Nanobody substitutions against a bacterial ArsR family transcriptional regulator

The nanobody covered a mostly helical surface of a bacterial ArsR family transcriptional regulator, where arginine and lysine side chains lay among a proline, a leucine and several small residues. All structures, contacts and binding effects described here were predicted by computation, and none was measured.

Target sequence: MADAQLDALGDANRRQILRLLADGGRSVQEISDALPISRPAVSRHLKLLRGAGLVVEERQGTRRIHRLHDRGVDAVRNYLSELWGEGRS

Starting nanobody sequence: QLQLVESGGGLVQPGGSLRLSCEASGFTLSDNDNFWYRQAPGKQRELVAFISEDGDTWYADSVKGRFTISRDNAKNTVYLQMNSLRPEDTAIYYCVTYRVRGGNGYEYWGKGTPVTVSS

Co-folded model of the target and the binder:
Amino acid sequence: MADAQLDALGDANRRQILRLLADGGRSVQEISDALPISRPAVSRHLKLLRGAGLVVEERQGTRRIHRLHDRGVDAVRNYLSELWGEGRS
Amino acid sequence: QLQLVESGGGLVQPGGSLRLSCEASGFTLSDNDNFWYRQAPGKQRELVAFISEDGDTWYADSVKGRFTISRDNAKNTVYLQMNSLRPEDTAIYYCVTYRVRGGNGYEYWGKGTPVTVSS
């Protein structure tokens, strides 16, 4: 379950994409403008992030906007909690 | 069986045009990012054109204004229209699709179609 999310988080560029999306939804072009990687590379990263459930895509007019999935990290959180056994209250 | 089959390559004079086709079987091209790469003799492969699953396009500077990537979803086919061809465009052209399955990314490559631009 968490393996795909963990693998997706293992790349520095993908982590930077997630940080950009924390401030709001972005198009591929907006992400590409903010990072030193090409639009095709950004598109590939986003597809992997969507496949891992960390990012969702929605259409706004003629643009596709990528945002963090509200519950995207739940599998990773649960995995870490099982390993370290920490309860939260 | 997942396959990409390129066609339309050949010999053409400088200034001429060719249209490459890439037909996919076993999966839907429009659900995926699609790329054209080329590799000239003695050189590294280079990305020349890209079309995203939502239809956004990108071109390498060396081909902008001369090449056009497009997709026909009904035929499950990606095209590369190459105009104003130059000897420097001589290469084997590869159709490539990037797919994500189970959170992992996979690249699928066609076998390539040769293009020679020579007088």

Numbering runs sequentially along each chain and follows no antibody scheme. Each candidate was made from the incumbent, the best design up to that point, and compared with it.

The first candidate carried G103L, and relative to the starting design its predicted binding deteriorated sharply. Binder G103, in CDR3, had only grazed target A4, L48 and G51, and with leucine there the nanobody could not be placed reliably on the target. The loop may have needed glycine's small size or backbone freedom.

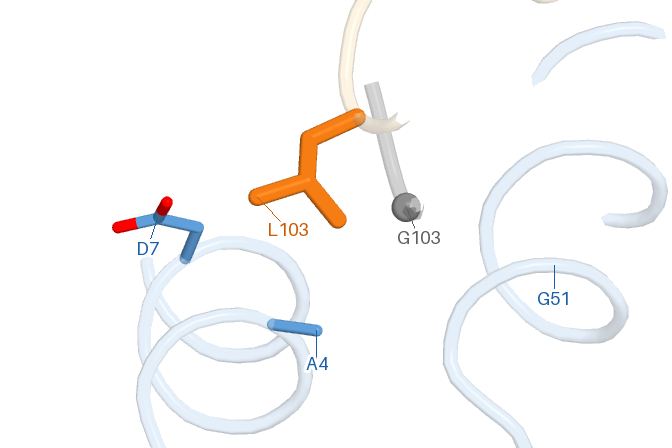
G103L near target A4, D7 and G51, with the old residue in gray, the new side chain in orange and target residues in blue. Only one of the repeated predictions is pictured each time, with dashes for its possible hydrogen bonds; some don't hold up in repeat predictions, and the text doesn't count them.

Under Y98N+R99M, both in CDR3, the predicted affinity moved downward. Binder Y98 had rested against target R44 and K47, while binder R99 had only brushed that lysine. The variant's binding position was uncertain. Losing an aromatic ring beside two long cationic side chains was a plausible cause, but neither substitution was tried alone.

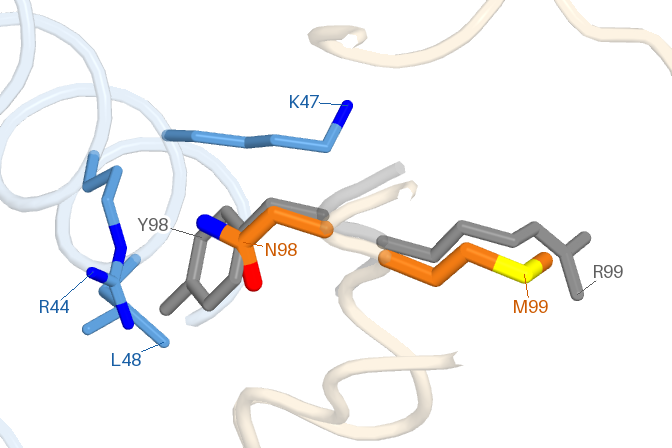
Y98N+R99M with target R44, K47 and L48.

If tested, D33S was expected to come out far behind the incumbent. Binder D33, in CDR1, had formed a hydrogen bond to target S43, and the serine variant gave no dependable complex. Serine can also form hydrogen bonds, but it probably lacked the reach or charge that suited aspartate to this basic surface.

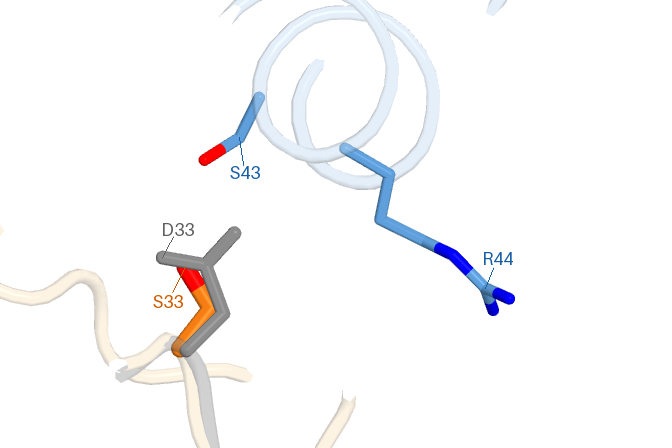
D33S laid onto the incumbent's pose, beside target S43 and R44.

With W58I, in CDR2, modelled binding deteriorated greatly relative to the incumbent. The tryptophan had lain against target R39 and P40, and isoleucine left the nanobody's placement in doubt. A flat indole offers proline and arginine a broad face, which a smaller branched side chain presumably could not supply.

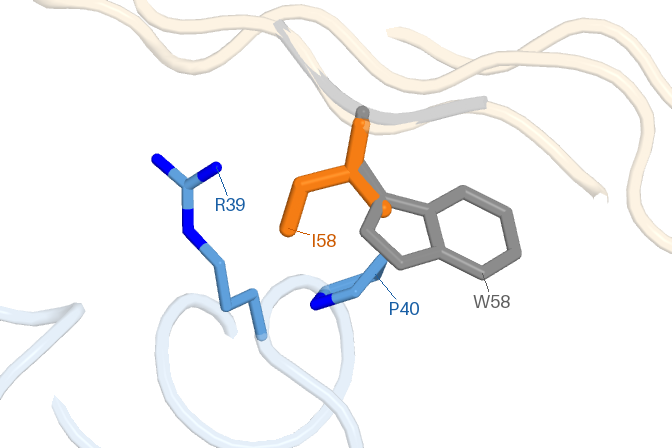
W58I superimposed on the incumbent's pose, with target R39 and P40.

Under D54Y, in CDR2, the computed affinity moved upward. Binder D54 had made a salt bridge with target R64 but sat close to the like charge of target E57. Tyrosine gave up the bridge, formed a hydrogen bond to target R50 and lay against target R50, E57 and R64. A neutral ring seemed to suit this patch of mixed charge by easing repulsion and covering more surface. This candidate became the incumbent.

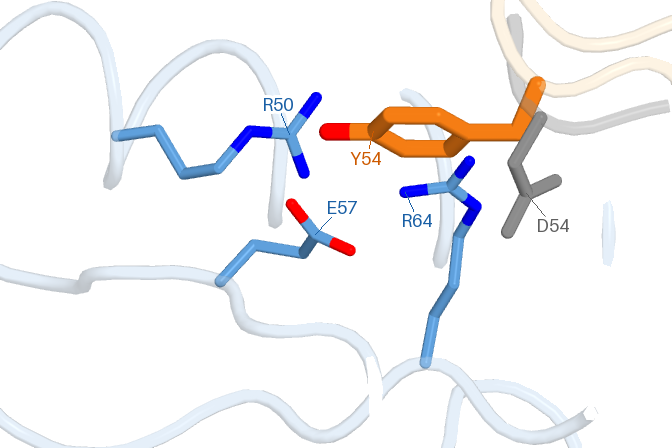
D54Y among target R50, E57 and R64.

W58N+G103E was predicted to finish far behind the new incumbent. Binder W58 had been in contact with target P40, and binder G103 had skimmed target A4, L48, G51 and A52. No trustworthy arrangement emerged for the variant. Both positions had already resisted other substitutions, so either could have been responsible.

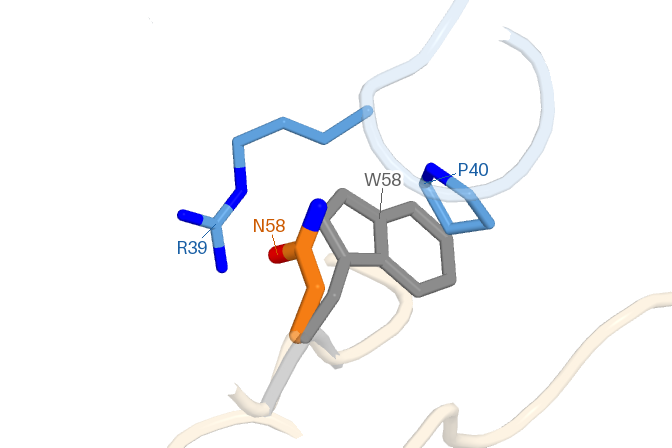
W58N laid onto the incumbent's pose, near target R39 and P40.

W58I was tried again, now with D54Y in place, and predicted binding deteriorated steeply. The tryptophan had covered target P40, whereas the isoleucine variant again had no settled position. The gain nearby in CDR2 had apparently not made the indole dispensable.

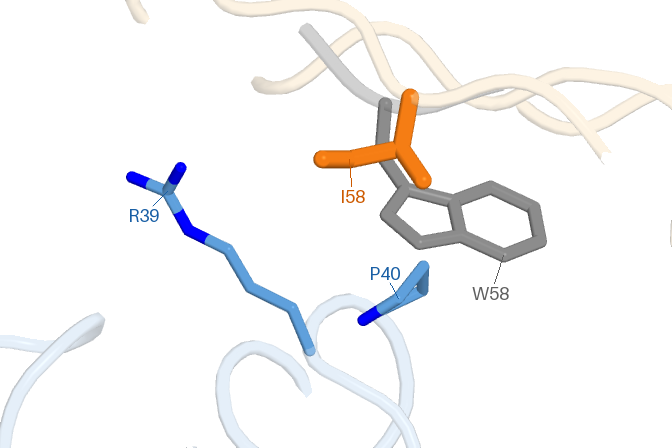
W58I beside target R39 and P40.

Under N32L+F50V, the modelled affinity fell a long way. Binder N32, in CDR1, had made marginal contact with target K47, while binder F50, in CDR2, had pressed against target P40 and S43. The new complex could not be modelled with confidence. Loss of the ring looked the likelier cause, although the pairing left that unproven.

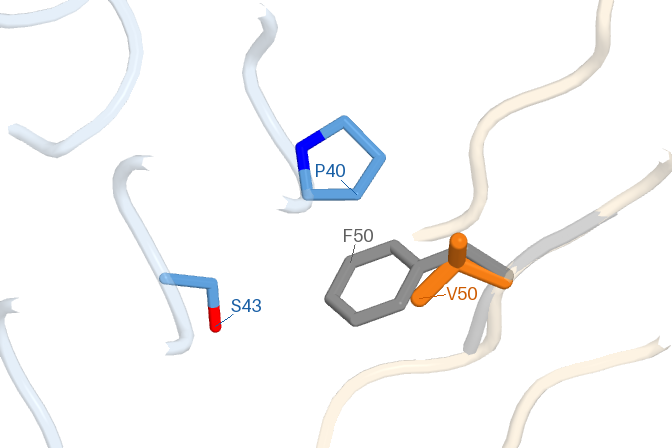
F50V superimposed on the incumbent's pose, with target P40 and S43.

If tested, F50Q was expected to trail the incumbent by a wide margin. It removed the phenyl ring from target P40 and S43, and no reliable binding position remained. A flexible polar amide was probably a poor substitute for an aromatic face against proline.

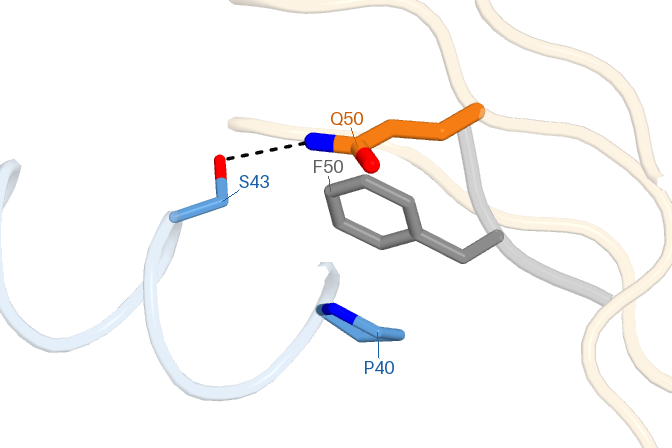
F50Q next to target P40 and S43.

For F35R+T57Q, computed binding was far weaker than the incumbent's. Binder F35, in CDR1, had leaned on target R44, and the backbone of binder T57, in CDR2, had formed a hydrogen bond to target R39. The variant's contacts could not be established. An added arginine might have been repelled by target R44, but the two effects were not separated.

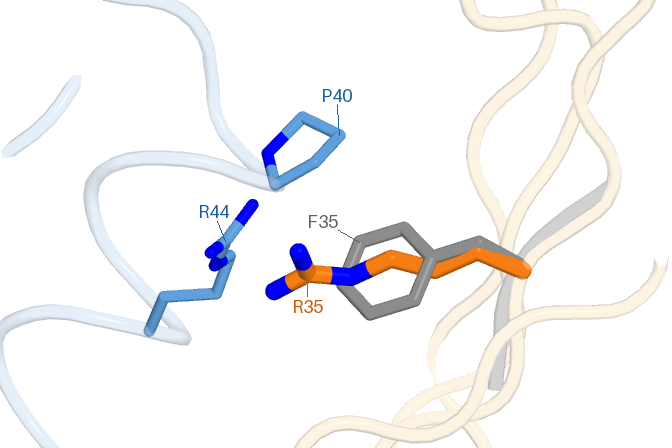
F35R laid onto the incumbent's pose, near target P40 and R44.

Under D33T, the predicted affinity dropped sharply. The aspartate that had bonded to target S43 was gone, and the nanobody's placement became unreliable. Threonine thus fared like serine, suggesting that a short neutral hydroxyl side chain could not stand in for the carboxylate.

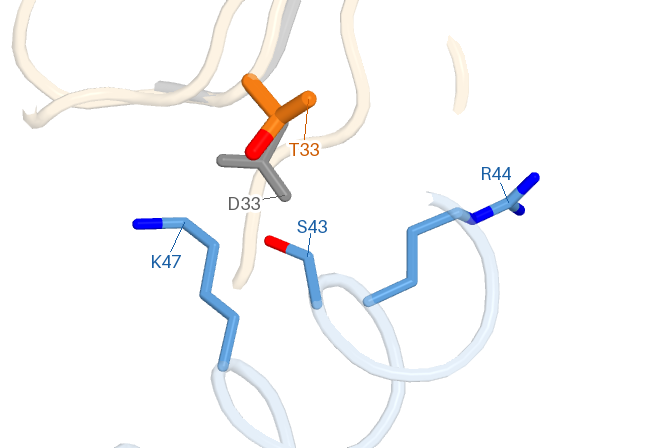
D33T superimposed on the incumbent's pose, with target S43, R44 and K47.

G105E, in CDR3, was predicted to come out ahead of the incumbent. Glycine had scarcely reached target L48, whereas glutamate lay along target R44 and L48 and formed a salt bridge with the arginine. Elsewhere, binder Y54 gained a hydrogen bond to target E57 but no longer rested on target R50. Binder F35 also lost its packing with target R44, as did binder Y98 with target K47. The new charge pairing and contacts apparently outweighed these losses, and G105E was carried forward with D54Y.

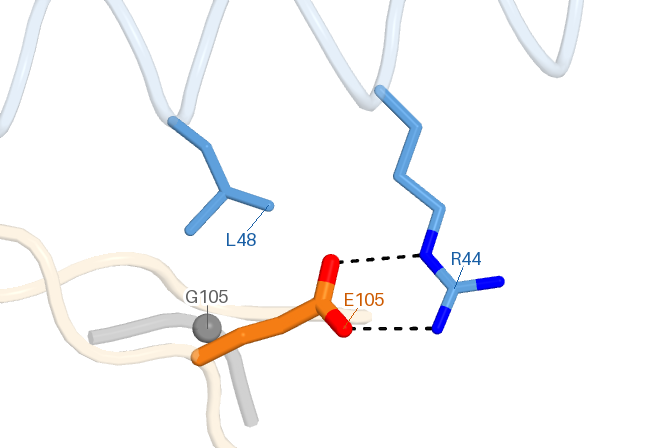
G105E beside target R44 and L48.

With G103T, modelled binding deteriorated severely. In this incumbent, binder G103 had shared a hydrogen bond with target G51, backbone to backbone, and the threonine variant yielded no credible complex. Together with the earlier results at this position, that suggested a close approach with little room for a side chain.

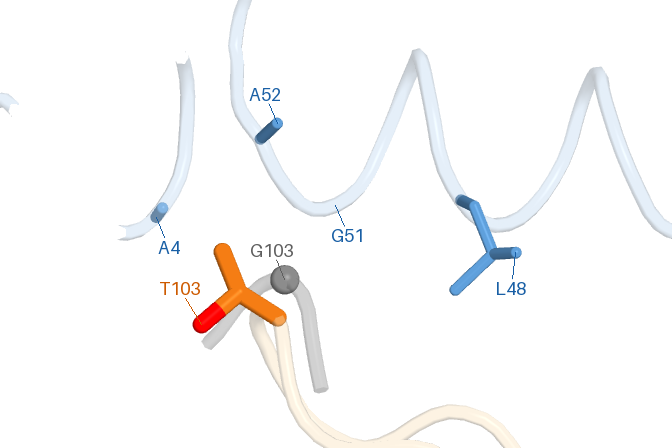
G103T near target A4, L48, G51 and A52.

Under E53W, in CDR2, the computed affinity moved far downward. Binder E53 had formed salt bridges with target K47 and R50, and with tryptophan the binding position was unresolved. A neutral indole cannot make those bridges, and its bulk may have added to the cost.

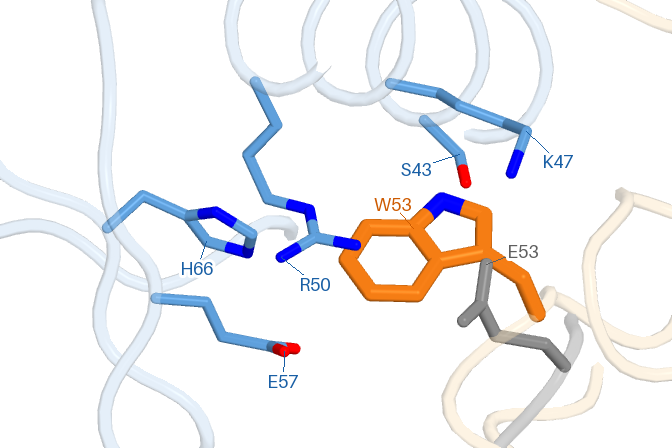
E53W with target S43, K47, R50, E57 and H66.

If tested, T57D+N104Y was expected to outperform the incumbent. Binder D57 kept the backbone hydrogen bond to target R39 that threonine had made. In CDR3, binder N104 had only brushed target D7 and L48, while tyrosine settled against target A4 and D7 and formed a hydrogen bond to the backbone of that alanine. The new contacts were the tyrosine's, but an added negative charge near target R39 could also have helped, so neither substitution could be credited alone. Both were kept.

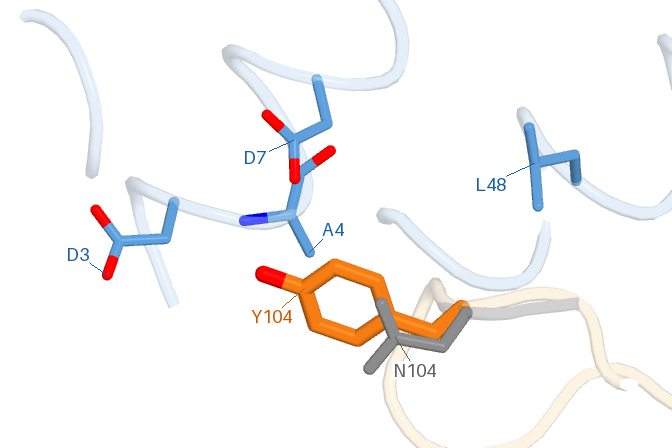
N104Y among target D3, A4, D7 and L48.

For F50R, predicted binding deteriorated greatly relative to the incumbent. Phenylalanine had covered target P40 and S43; arginine kept only the proline contact and brought a positive charge close to target R39. Binder F35 regained contact with target R44, but binder D33 and D57 lost their hydrogen bonds to target S43 and R39, respectively, and binder E53 lost its salt bridge to target R50. As with valine and glutamine, the missing ring probably mattered, here compounded by repulsion.

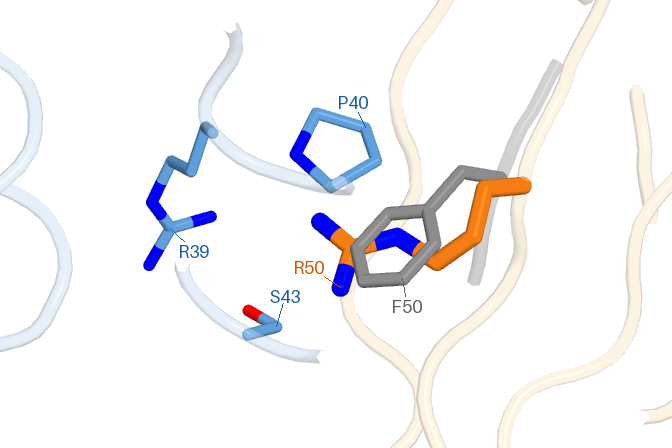
F50R beside target R39, P40 and S43.

The best design overall was D54Y+T57D+N104Y+G105E. Its predicted binding was far better than that of the starting nanobody, and its interface was modelled with confidence.

Final nanobody sequence: QLQLVESGGGLVQPGGSLRLSCEASGFTLSDNDNFWYRQAPGKQRELVAFISEYGDDWYADSVKGRFTISRDNAKNTVYLQMNSLRPEDTAIYYCVTYRVRGGYEYEYWGKGTPVTVSS

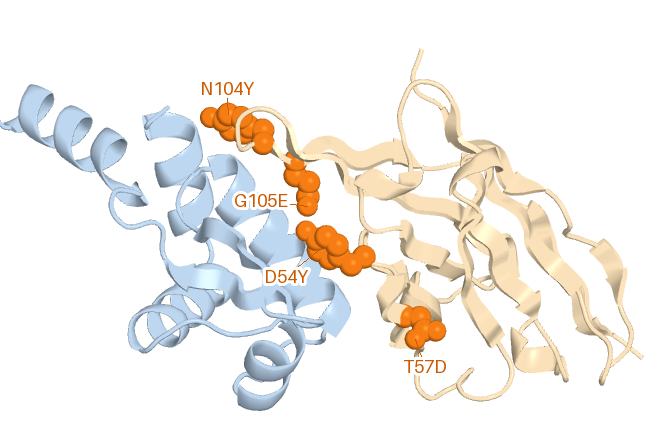
The whole final complex, with the target in pale blue, the nanobody in pale orange and the side chains that differ from the start as orange spheres.

The predictions favored a binder that met this basic surface with well-placed acids: E53 at target K47 and R50, E105 at target R44, and D33 at target S43. They also favored aromatic rings, with binder F50 and W58 around target P40 and binder Y54 against target E57 and R64. Binder Y98 on target R44, Y104 on target A4 and D7, and aspartate at binder position 57 were supported only by paired substitutions. The backbones of binder D31, D57 and G103 bonded to target K47, R39 and G51, respectively. Binder L47 on target P40 and binder V100 on target K47 and L48 added nonpolar contact but were never varied.

The predictions disfavored replacing the rings at binder positions 50 and 58, neutralizing the acids at 33 and 53, and adding a side chain at 103. They also weighed against like charges at close range, whether an arginine near target R39 or an aspartate near target E57.